# Designing a minibinder for a Cytophagales cytochrome c

The target is a cytochrome c from Cytophagales, and its sequence here may be a single domain of the protein. The site is mostly helical, with a few loop residues, and mixes nonpolar side chains with polar and charged ones.

Target sequence: MRSKYVLIVAALTGSLLLACSGNKQDDTTGSVPEGDTKFKQYYIQGEQLYAKHCSNCHQKNGTGLGLLFPPLNVSDYMEKNRPEVLCLMRHGKQGELIVNGKSFNKAMPPIPTLTDLEIAEIATYIYNTWSHHQGIVDVREATQILSKCQ

Starting binder, 79 residues: MTEVEELEYNLLRVVDRYLTREQKKRFYREFLEIIPQGLSDKELLKKAYRAFKRIAGGKRFPPAAEEVLRILEEVDEED

Predicted starting complex, target first:
Amino acid sequence: MRSKYVLIVAALTGSLLLACSGNKQDDTTGSVPEGDTKFKQYYIQGEQLYAKHCSNCHQKNGTGLGLLFPPLNVSDYMEKNRPEVLCLMRHGKQGELIVNGKSFNKAMPPIPTLTDLEIAEIATYIYNTWSHHQGIVDVREATQILSKCQ
Amino acid sequence: MTEVEELEYNLLRVVDRYLTREQKKRFYREFLEIIPQGLSDKELLKKAYRAFKRIAGGKRFPPAAEEVLRILEEVDEED
């Protein structure tokens, strides 16, 4: 009598656990990450600016394209060079760039019309989407970083 | 998001959307100089708003932006 109930309970519990633990990783494809109102405003606006200015080369999913355009979705360069990434949006990049052990040598054009707030919003989006979870890039931080670009 | 943080964001949105490219460059240069350590968020907001007023030079804006600026003027007149 106990063995039959244990098997039935285990099967039901197993199903409920699978349903409860549902693939939370899928939420990143269709939802705004957890955060306060300020973070969510930056992130939502940053996604729109990314679609407008960045996704033609880096793709909507951030994968880049072959050896022409580096990936953003998983990027050792982004993880190590946050200030430089902000500067690249304003000033572009010439010359070789190594991302995930691969060489990329196509020039990235500058986007000089982006404001400090808009750069902060794009940075908040790309640094909190796909594999990244770095929190808000505040406009005050962005303004200070951008003042120091080489 | 605090009331002051919201007003700062709304001010920056007005800057980005309605100022000329040269006015935006001037605003963000002044904004950089306002971000010294030790200012309260409210004092920083007031200084940023005063910079905006000098740069905009009495320009009129659409009704939604004018409402943001009216609220900022009320905050600037407080202690």

All structures and outcomes described here are predicted by a model, and none is measured in an experiment. Each mutant is built on the working design, the best so far, and compared with it. Target residues are always marked as such; all others belong to the binder.

## F31Y + Q37E + A64E

Problem: What happens when F31Y adds a hydroxyl in helix 2, while Q37E and A64E add negative charges in helices 2 and 4?

Solution: Predicted affinity rises, and this mutant becomes the working design. F31 lies against target V139, R140 and T143, whereas Y31 only grazes target R140. Meanwhile Y28 and L32 reach target V139, L12 reaches target L117, and two salt bridges disappear. Neither new glutamate makes steady contact, and the contacts do not reveal which mutation helps.

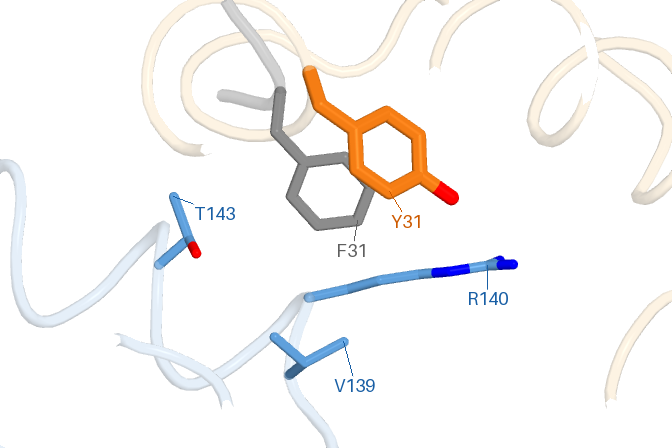
F31Y beside target V139, R140 and T143, with the old side chain gray, the new one orange and target residues blue. Dashes in these pictures mark polar contacts in a single prediction; the description keeps to bonds found in a majority of the models.

## Y28K + L32Q

Problem: How does helix 2 fare when Y28K + L32Q replaces a ring and a nonpolar branch with polar side chains?

Solution: Predicted affinity falls. Y28 covers target T115, D116, L117 and V139, but K28 gives this up and sits near the like charge of target R90. Q32 stays on target T143 while leaving target V139 and R140. Lost packing and repulsion may both contribute.

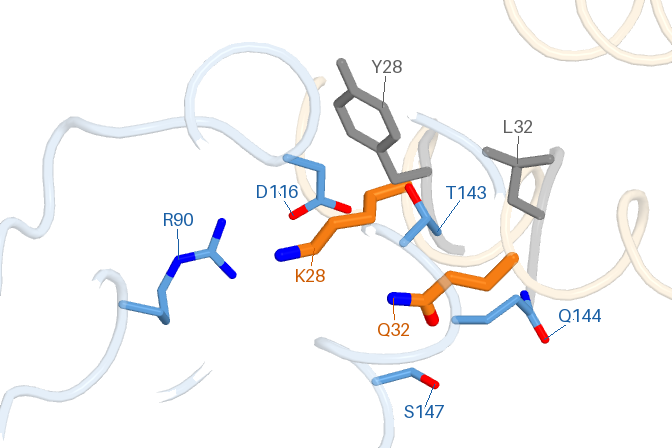
Y28K + L32Q with target R90, D116, T143, Q144 and S147.

## K24N + D41W

Problem: K24N shortens a side chain in helix 2, and D41W puts a large ring in helix 3. What follows from removing both charges?

Solution: The mutant falls in predicted affinity. K24 rests on target T115, which N24 hardly reaches, and W41 cannot reproduce the salt bridge from D41 to target R140. Either loss could matter, even though E5 and R13 regain their salt bridges.

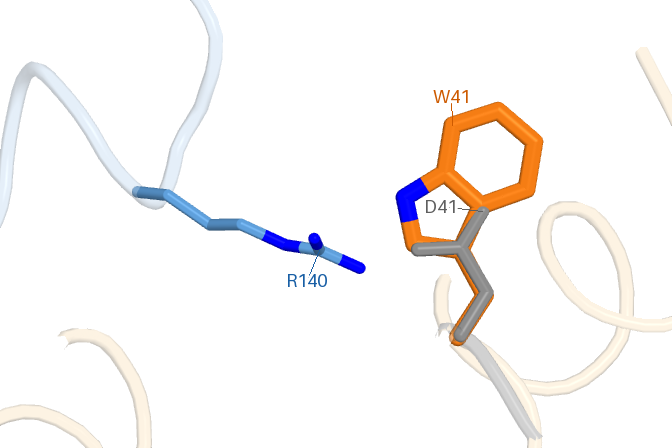
D41W alongside target R140.

## Y9R + R13E + L32V

Problem: What if Y9R + R13E rearranges the charges on helix 1 while L32V trims helix 2?

Solution: Predicted affinity falls steeply, and the binder can no longer be placed reliably. In the working design, Y9 nestles against target Q41, Y42 and L117 and hydrogen bonds to target E121. R13 makes only light contact, while L32 meets target V139, R140 and T143. Losing the tyrosine is a plausible cause, though it is not isolated.

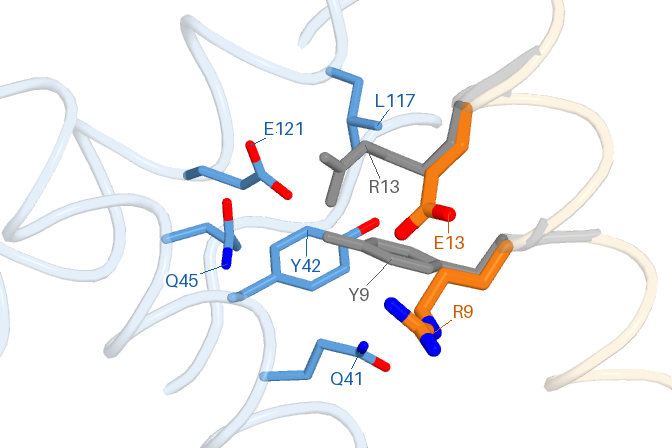
Y9R + R13E, laid onto the working design's pose, with target Q41, Y42, L117 and E121.

## D16E + R21D + I35M

Problem: D16E lengthens an acid in helix 1, while in helix 2 R21D reverses a charge and I35M removes a branch. What is the net effect?

Solution: There is a large fall in predicted affinity. E16 preserves the hydrogen bond to target T115 and adds contact with target L117. However, M35 loses the packing of I35 against target R140, and D21 loses a faint contact with target P112. K24 and L32 also shed contacts, suggesting that helix 2 sits less well.

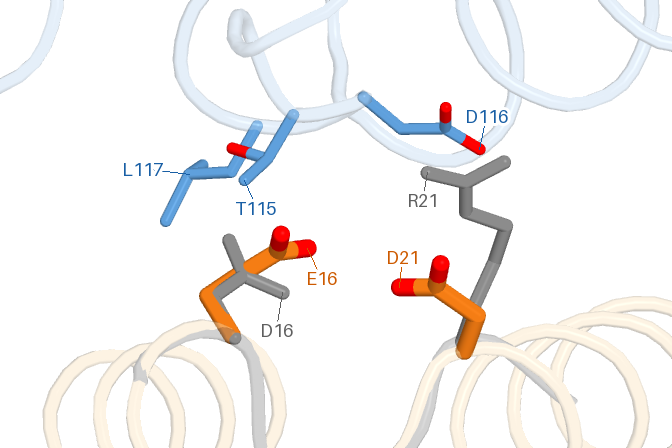
D16E + R21D with target T115, D116 and L117.

## M1Y + R21N + I34T

Problem: How does a ring at the N-terminus, M1Y, combine with smaller polar residues in helix 2, R21N + I34T?

Solution: Predicted affinity falls sharply. Y1 exchanges target T37 for a hydrogen bond to target Q41, and positions 21 and 34 have little contact before or after. Y28 slips from target V139, and L32 loses its backbone hydrogen bond to target Q144. These shifts do not readily explain so large a fall.

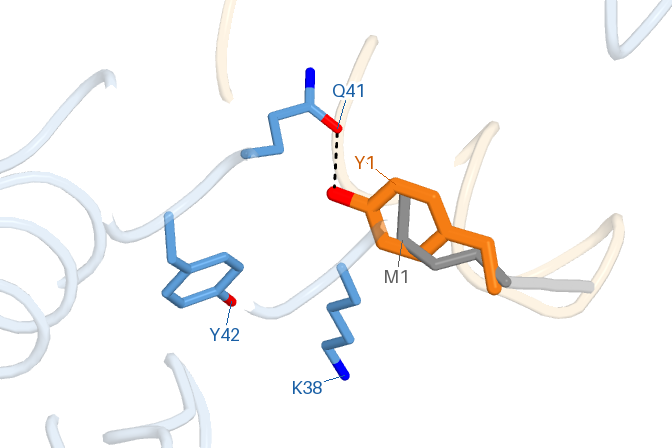
M1Y near target K38, Q41 and Y42.

## Y9K + R21Y

Problem: Y9K takes a tyrosine out of helix 1, and R21Y puts one into helix 2. How does the trade work out?

Solution: Predicted affinity falls a long way, with no dependable bound arrangement. Lysine lacks the ring that Y9 lays against target Q41, Y42 and L117, whereas R21 has only a glancing contact with target P112 to lose. Together with the Y9R mutant, this suggests that a positive charge cannot stand in for the ring, even near target E121.

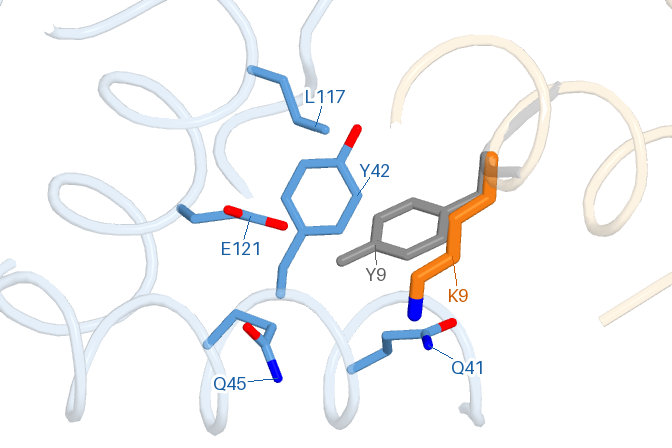
Y9K, laid onto the working design's pose, with target Q41, Y42, L117 and E121.

## L12F + R21H

Problem: What comes of introducing two rings, L12F in helix 1 and R21H in helix 2?

Solution: The pair makes predicted affinity fall. L12 spans target L117 and V139, but F12 holds only the latter. H21, like R21, just brushes target P112. Y28 and L32 both leave target V139, so the bulkier phenylalanine may be crowding them.

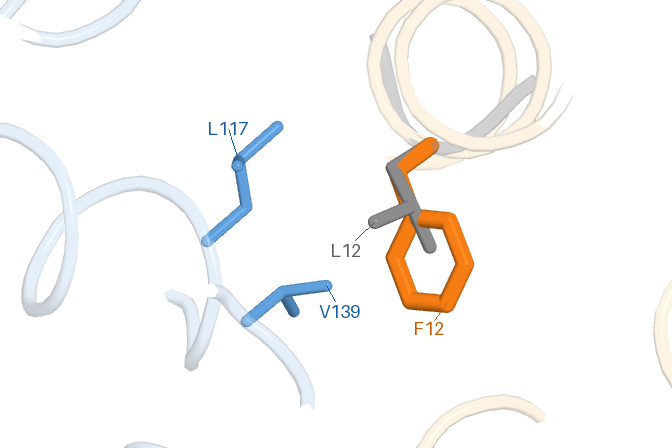
L12F with target L117 and V139.

## R13M + D41E

Problem: R13M removes a charge from helix 1, and D41E extends an acid in helix 3. Which way does the prediction go?

Solution: Predicted affinity holds about level, and the working design stays. M13, like R13, skims target L117, and E41 maintains the salt bridge to target R140. Both replacements seem to do much the same job as the originals.

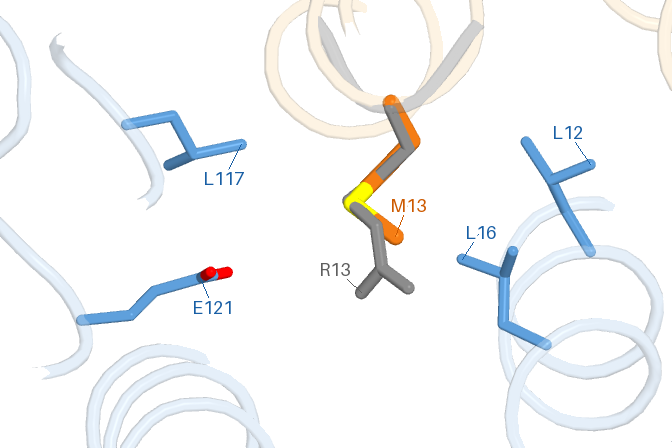
R13M with target L12, L16, L117 and E121.

## Y28R + L32D

Problem: What happens when Y28R + L32D places opposite charges one turn apart on helix 2?

Solution: Predicted affinity falls heavily, and the binder's placement becomes uncertain. Y28 and L32 together cover a surface that includes target L117, V139 and T143. Charged groups are costly to withdraw from water, so they probably suit this partly nonpolar patch poorly, though their separate effects are unknown.

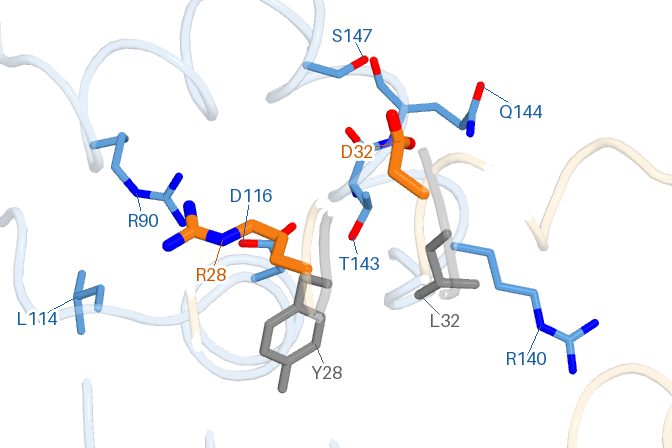
Y28R + L32D, laid onto the working design's pose, with target R90, D116, R140, T143 and Q144.

## Y31F + L32A

Problem: Y31F removes a hydroxyl from helix 2, and L32A cuts its neighbor down to a methyl group. What is the result?

Solution: Predicted affinity rises, making this mutant the working design. Where Y31 only grazes target R140, F31 settles against target V139 and T143. A32 gives up the leucine's packing but retains the hydrogen bond to target Q144, which uses the backbone. E5 also recovers its salt bridge to target K38. Alanine may leave the ring room to seat, but neither mutation is tested alone.

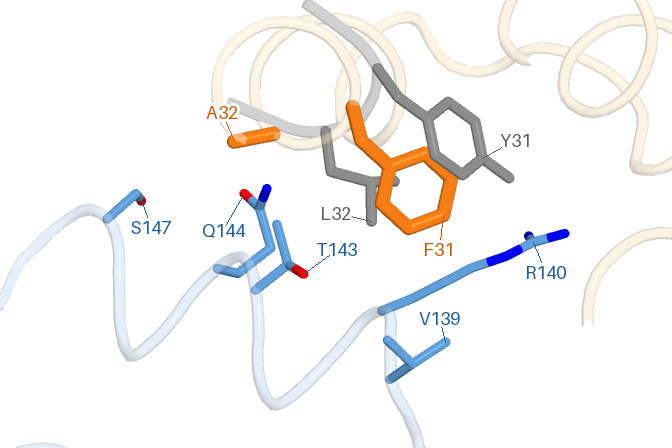
Y31F + L32A with target V139, R140, T143, Q144 and S147.

## E3D + E6S + R13V

Problem: How does helix 1 respond to three shorter side chains, E3D + E6S + R13V?

Solution: Predicted affinity is essentially unchanged, so the mutations are not kept. D3 and S6 pick up faint contacts near the target's N-terminus, while V13 only brushes target L117, against which R13 rests. That arginine contact appears dispensable.

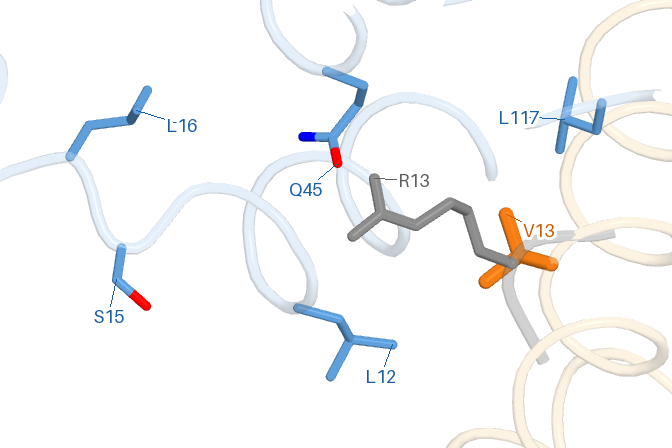
R13V with target L12, S15, L16, Q45 and L117.

## E6Q + D41S + I71V

Problem: What if E6Q and D41S remove acids from helices 1 and 3, and I71V trims helix 4?

Solution: Little changes in predicted affinity, and the working design stands. Q6 lightly meets target Q41, and position 71 stays off the target. S41 loses the salt bridge to target R140 as R13 gains one to target E121. Either the D41 bridge contributes little or the other changes offset its loss.

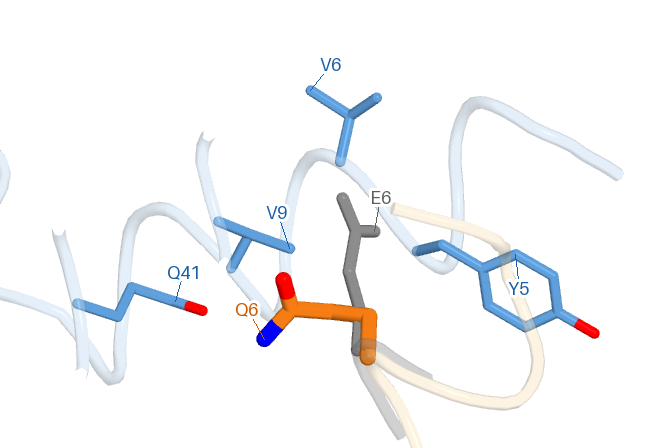
E6Q with target Y5, V6, V9 and Q41.

## E6W + F31Q

Problem: E6W gives helix 1 a ring, while F31Q exchanges one in helix 2 for an amide. Where does the balance lie?

Solution: Predicted affinity falls by a wide margin. Neither E6 nor W6 makes steady contact. Q31 forms a backbone hydrogen bond with target R140 but abandons target V139 and T143, and that lost nonpolar cover is the likelier cause. The salt bridge from E5 to target K38 also disappears.

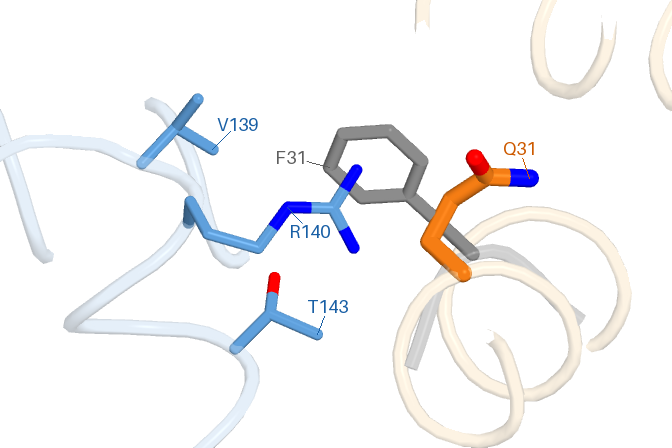
F31Q beside target V139, R140 and T143.

## F31N + E64V

Problem: What about a short amide in helix 2, F31N, paired with a nonpolar residue in helix 4, E64V?

Solution: A steep fall in predicted affinity follows. N31 loses target V139 and scarcely reaches target T143. V64 finds a new contact with target L12, which does not make up the difference. Both amide mutants point toward a need for a ring at position 31.

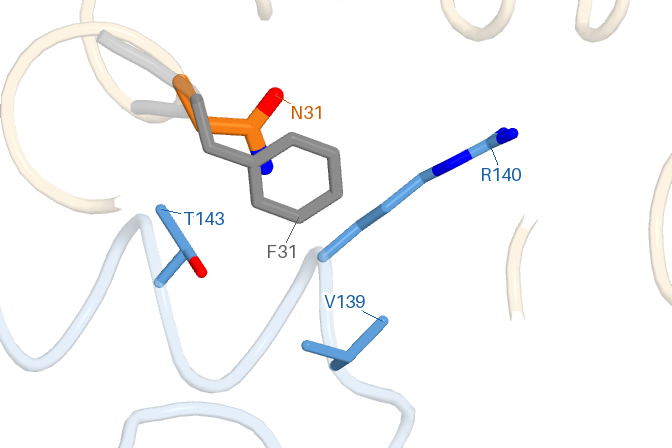
F31N beside target V139, R140 and T143.

## Y9F + D16E

Problem: In helix 1, Y9F deletes a hydroxyl and D16E adds a methylene. What do they do together?

Solution: Predicted affinity falls. F9 stays against target Q41 and Y42 but loses target L117 and the hydrogen bond to target E121. E16 has the same contacts as D16, including an approach to the like charge of target E118. The missing hydroxyl is a natural explanation, although both mutants containing D16E do poorly, so it may share the blame.

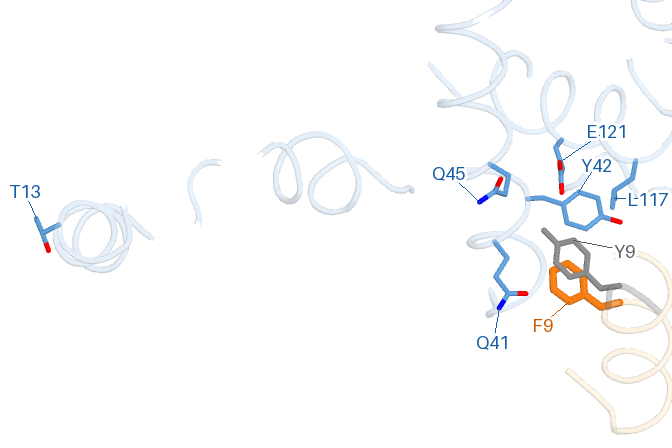
Y9F with target Q41, Y42, L117 and E121.

## F31Y + E74R

Problem: With alanine now at position 32, how does F31Y fare alongside E74R, a charge reversal in helix 4?

Solution: Predicted affinity stays roughly where it is, and F31 remains in the working design. Y31 keeps target T143 but not target V139, and position 74 has no steady contact either way. Both rings seem acceptable, which cautions against crediting either earlier rise to the hydroxyl's presence or absence.

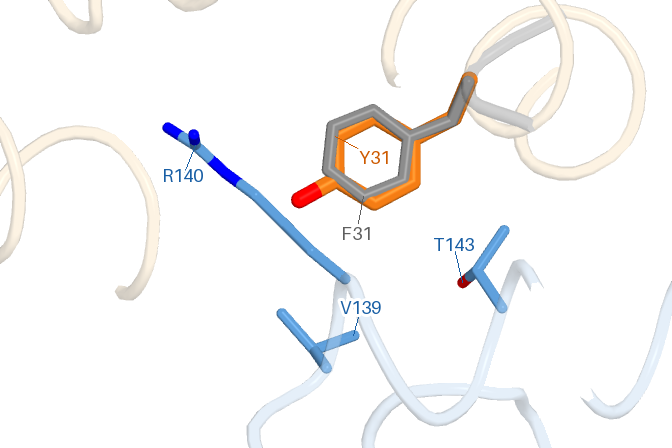
F31Y with target V139, R140 and T143.

## M1W + N10V + V68K

Problem: M1W enlarges the N-terminal residue, N10V removes an amide from helix 1, and V68K adds a charge to helix 4. What is their effect?

Solution: The mutant leaves predicted affinity about the same and is not carried forward. W1 stays on target K38 and swaps target T37 for target Q41, apparently an even exchange. Positions 10 and 68 have no steady target contact in either form.

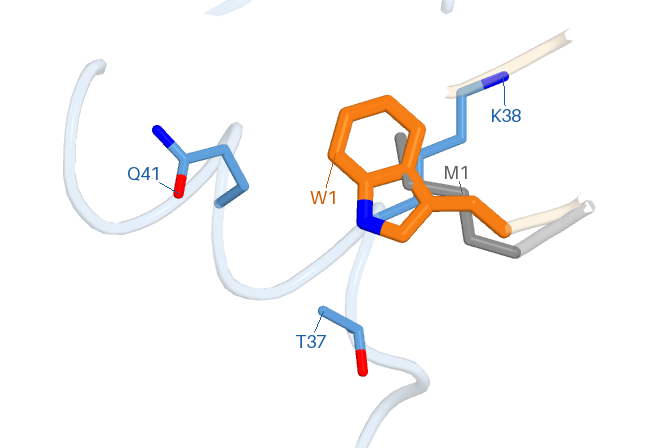
M1W near target T37, K38 and Q41.

## E64G + E67V + V68L

Problem: What happens when E64G + E67V + V68L removes two acids from helix 4 and enlarges a nonpolar side chain there?

Solution: Predicted affinity falls. None of these positions steadily touches the target before or after, so the contacts offer no explanation. Glycine and valine favor helices less than glutamate does, and a less stable helix is one possibility.

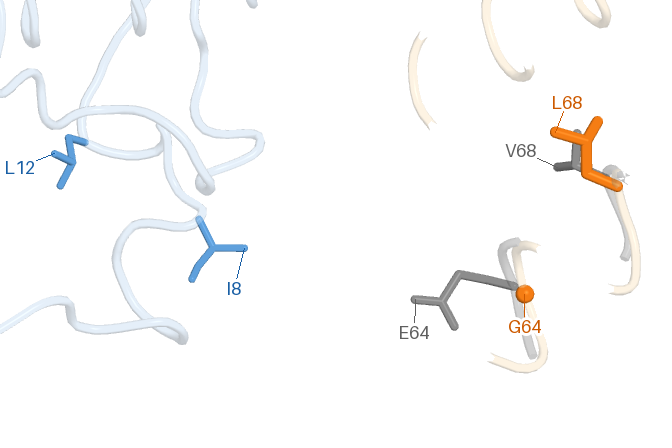
E64G + V68L with target I8 and L12.

## The final design: L32A + Q37E + A64E

The best design overall is the one produced by Y31F + L32A. Position 31 returns to phenylalanine, leaving three differences from the start, and predicted affinity rises greatly over that of the starting binder. Its interface is modelled with confidence.

Final sequence: MTEVEELEYNLLRVVDRYLTREQKKRFYREFAEIIPEGLSDKELLKKAYRAFKRIAGGKRFPPEAEEVLRILEEVDEED

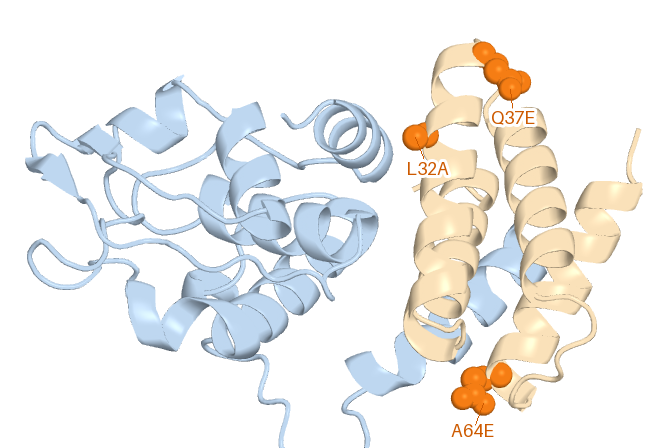
The whole final complex, with the target pale blue, the binder pale orange and the side chains of L32A + Q37E + A64E as orange spheres.

## What this target wants from a binder

On helix 1, the predictions favor tyrosine at position 9, with its ring against target Q41, Y42 and L117 and its hydrogen bond to target E121. They also support keeping leucine at 12 against target V139 and the short acid D16 at target T115.

On helix 2, they favor Y28 over target T115 and D116, and an aromatic ring at 31 by target V139 and T143, with a small alanine at 32. K24 and I35 complete this face. R21, E37 and E64 are worth retaining, although direct contacts do little to explain their value and none is tested alone.

The predictions are more permissive at position 13, where methionine and valine appear tolerated, and at 41, where glutamate and serine do. With the caution that every mutant combines mutations, they argue against positive charges in place of Y9 or Y28, amides at 31, larger rings at 12 or 41, and helix-weakening changes even away from the interface.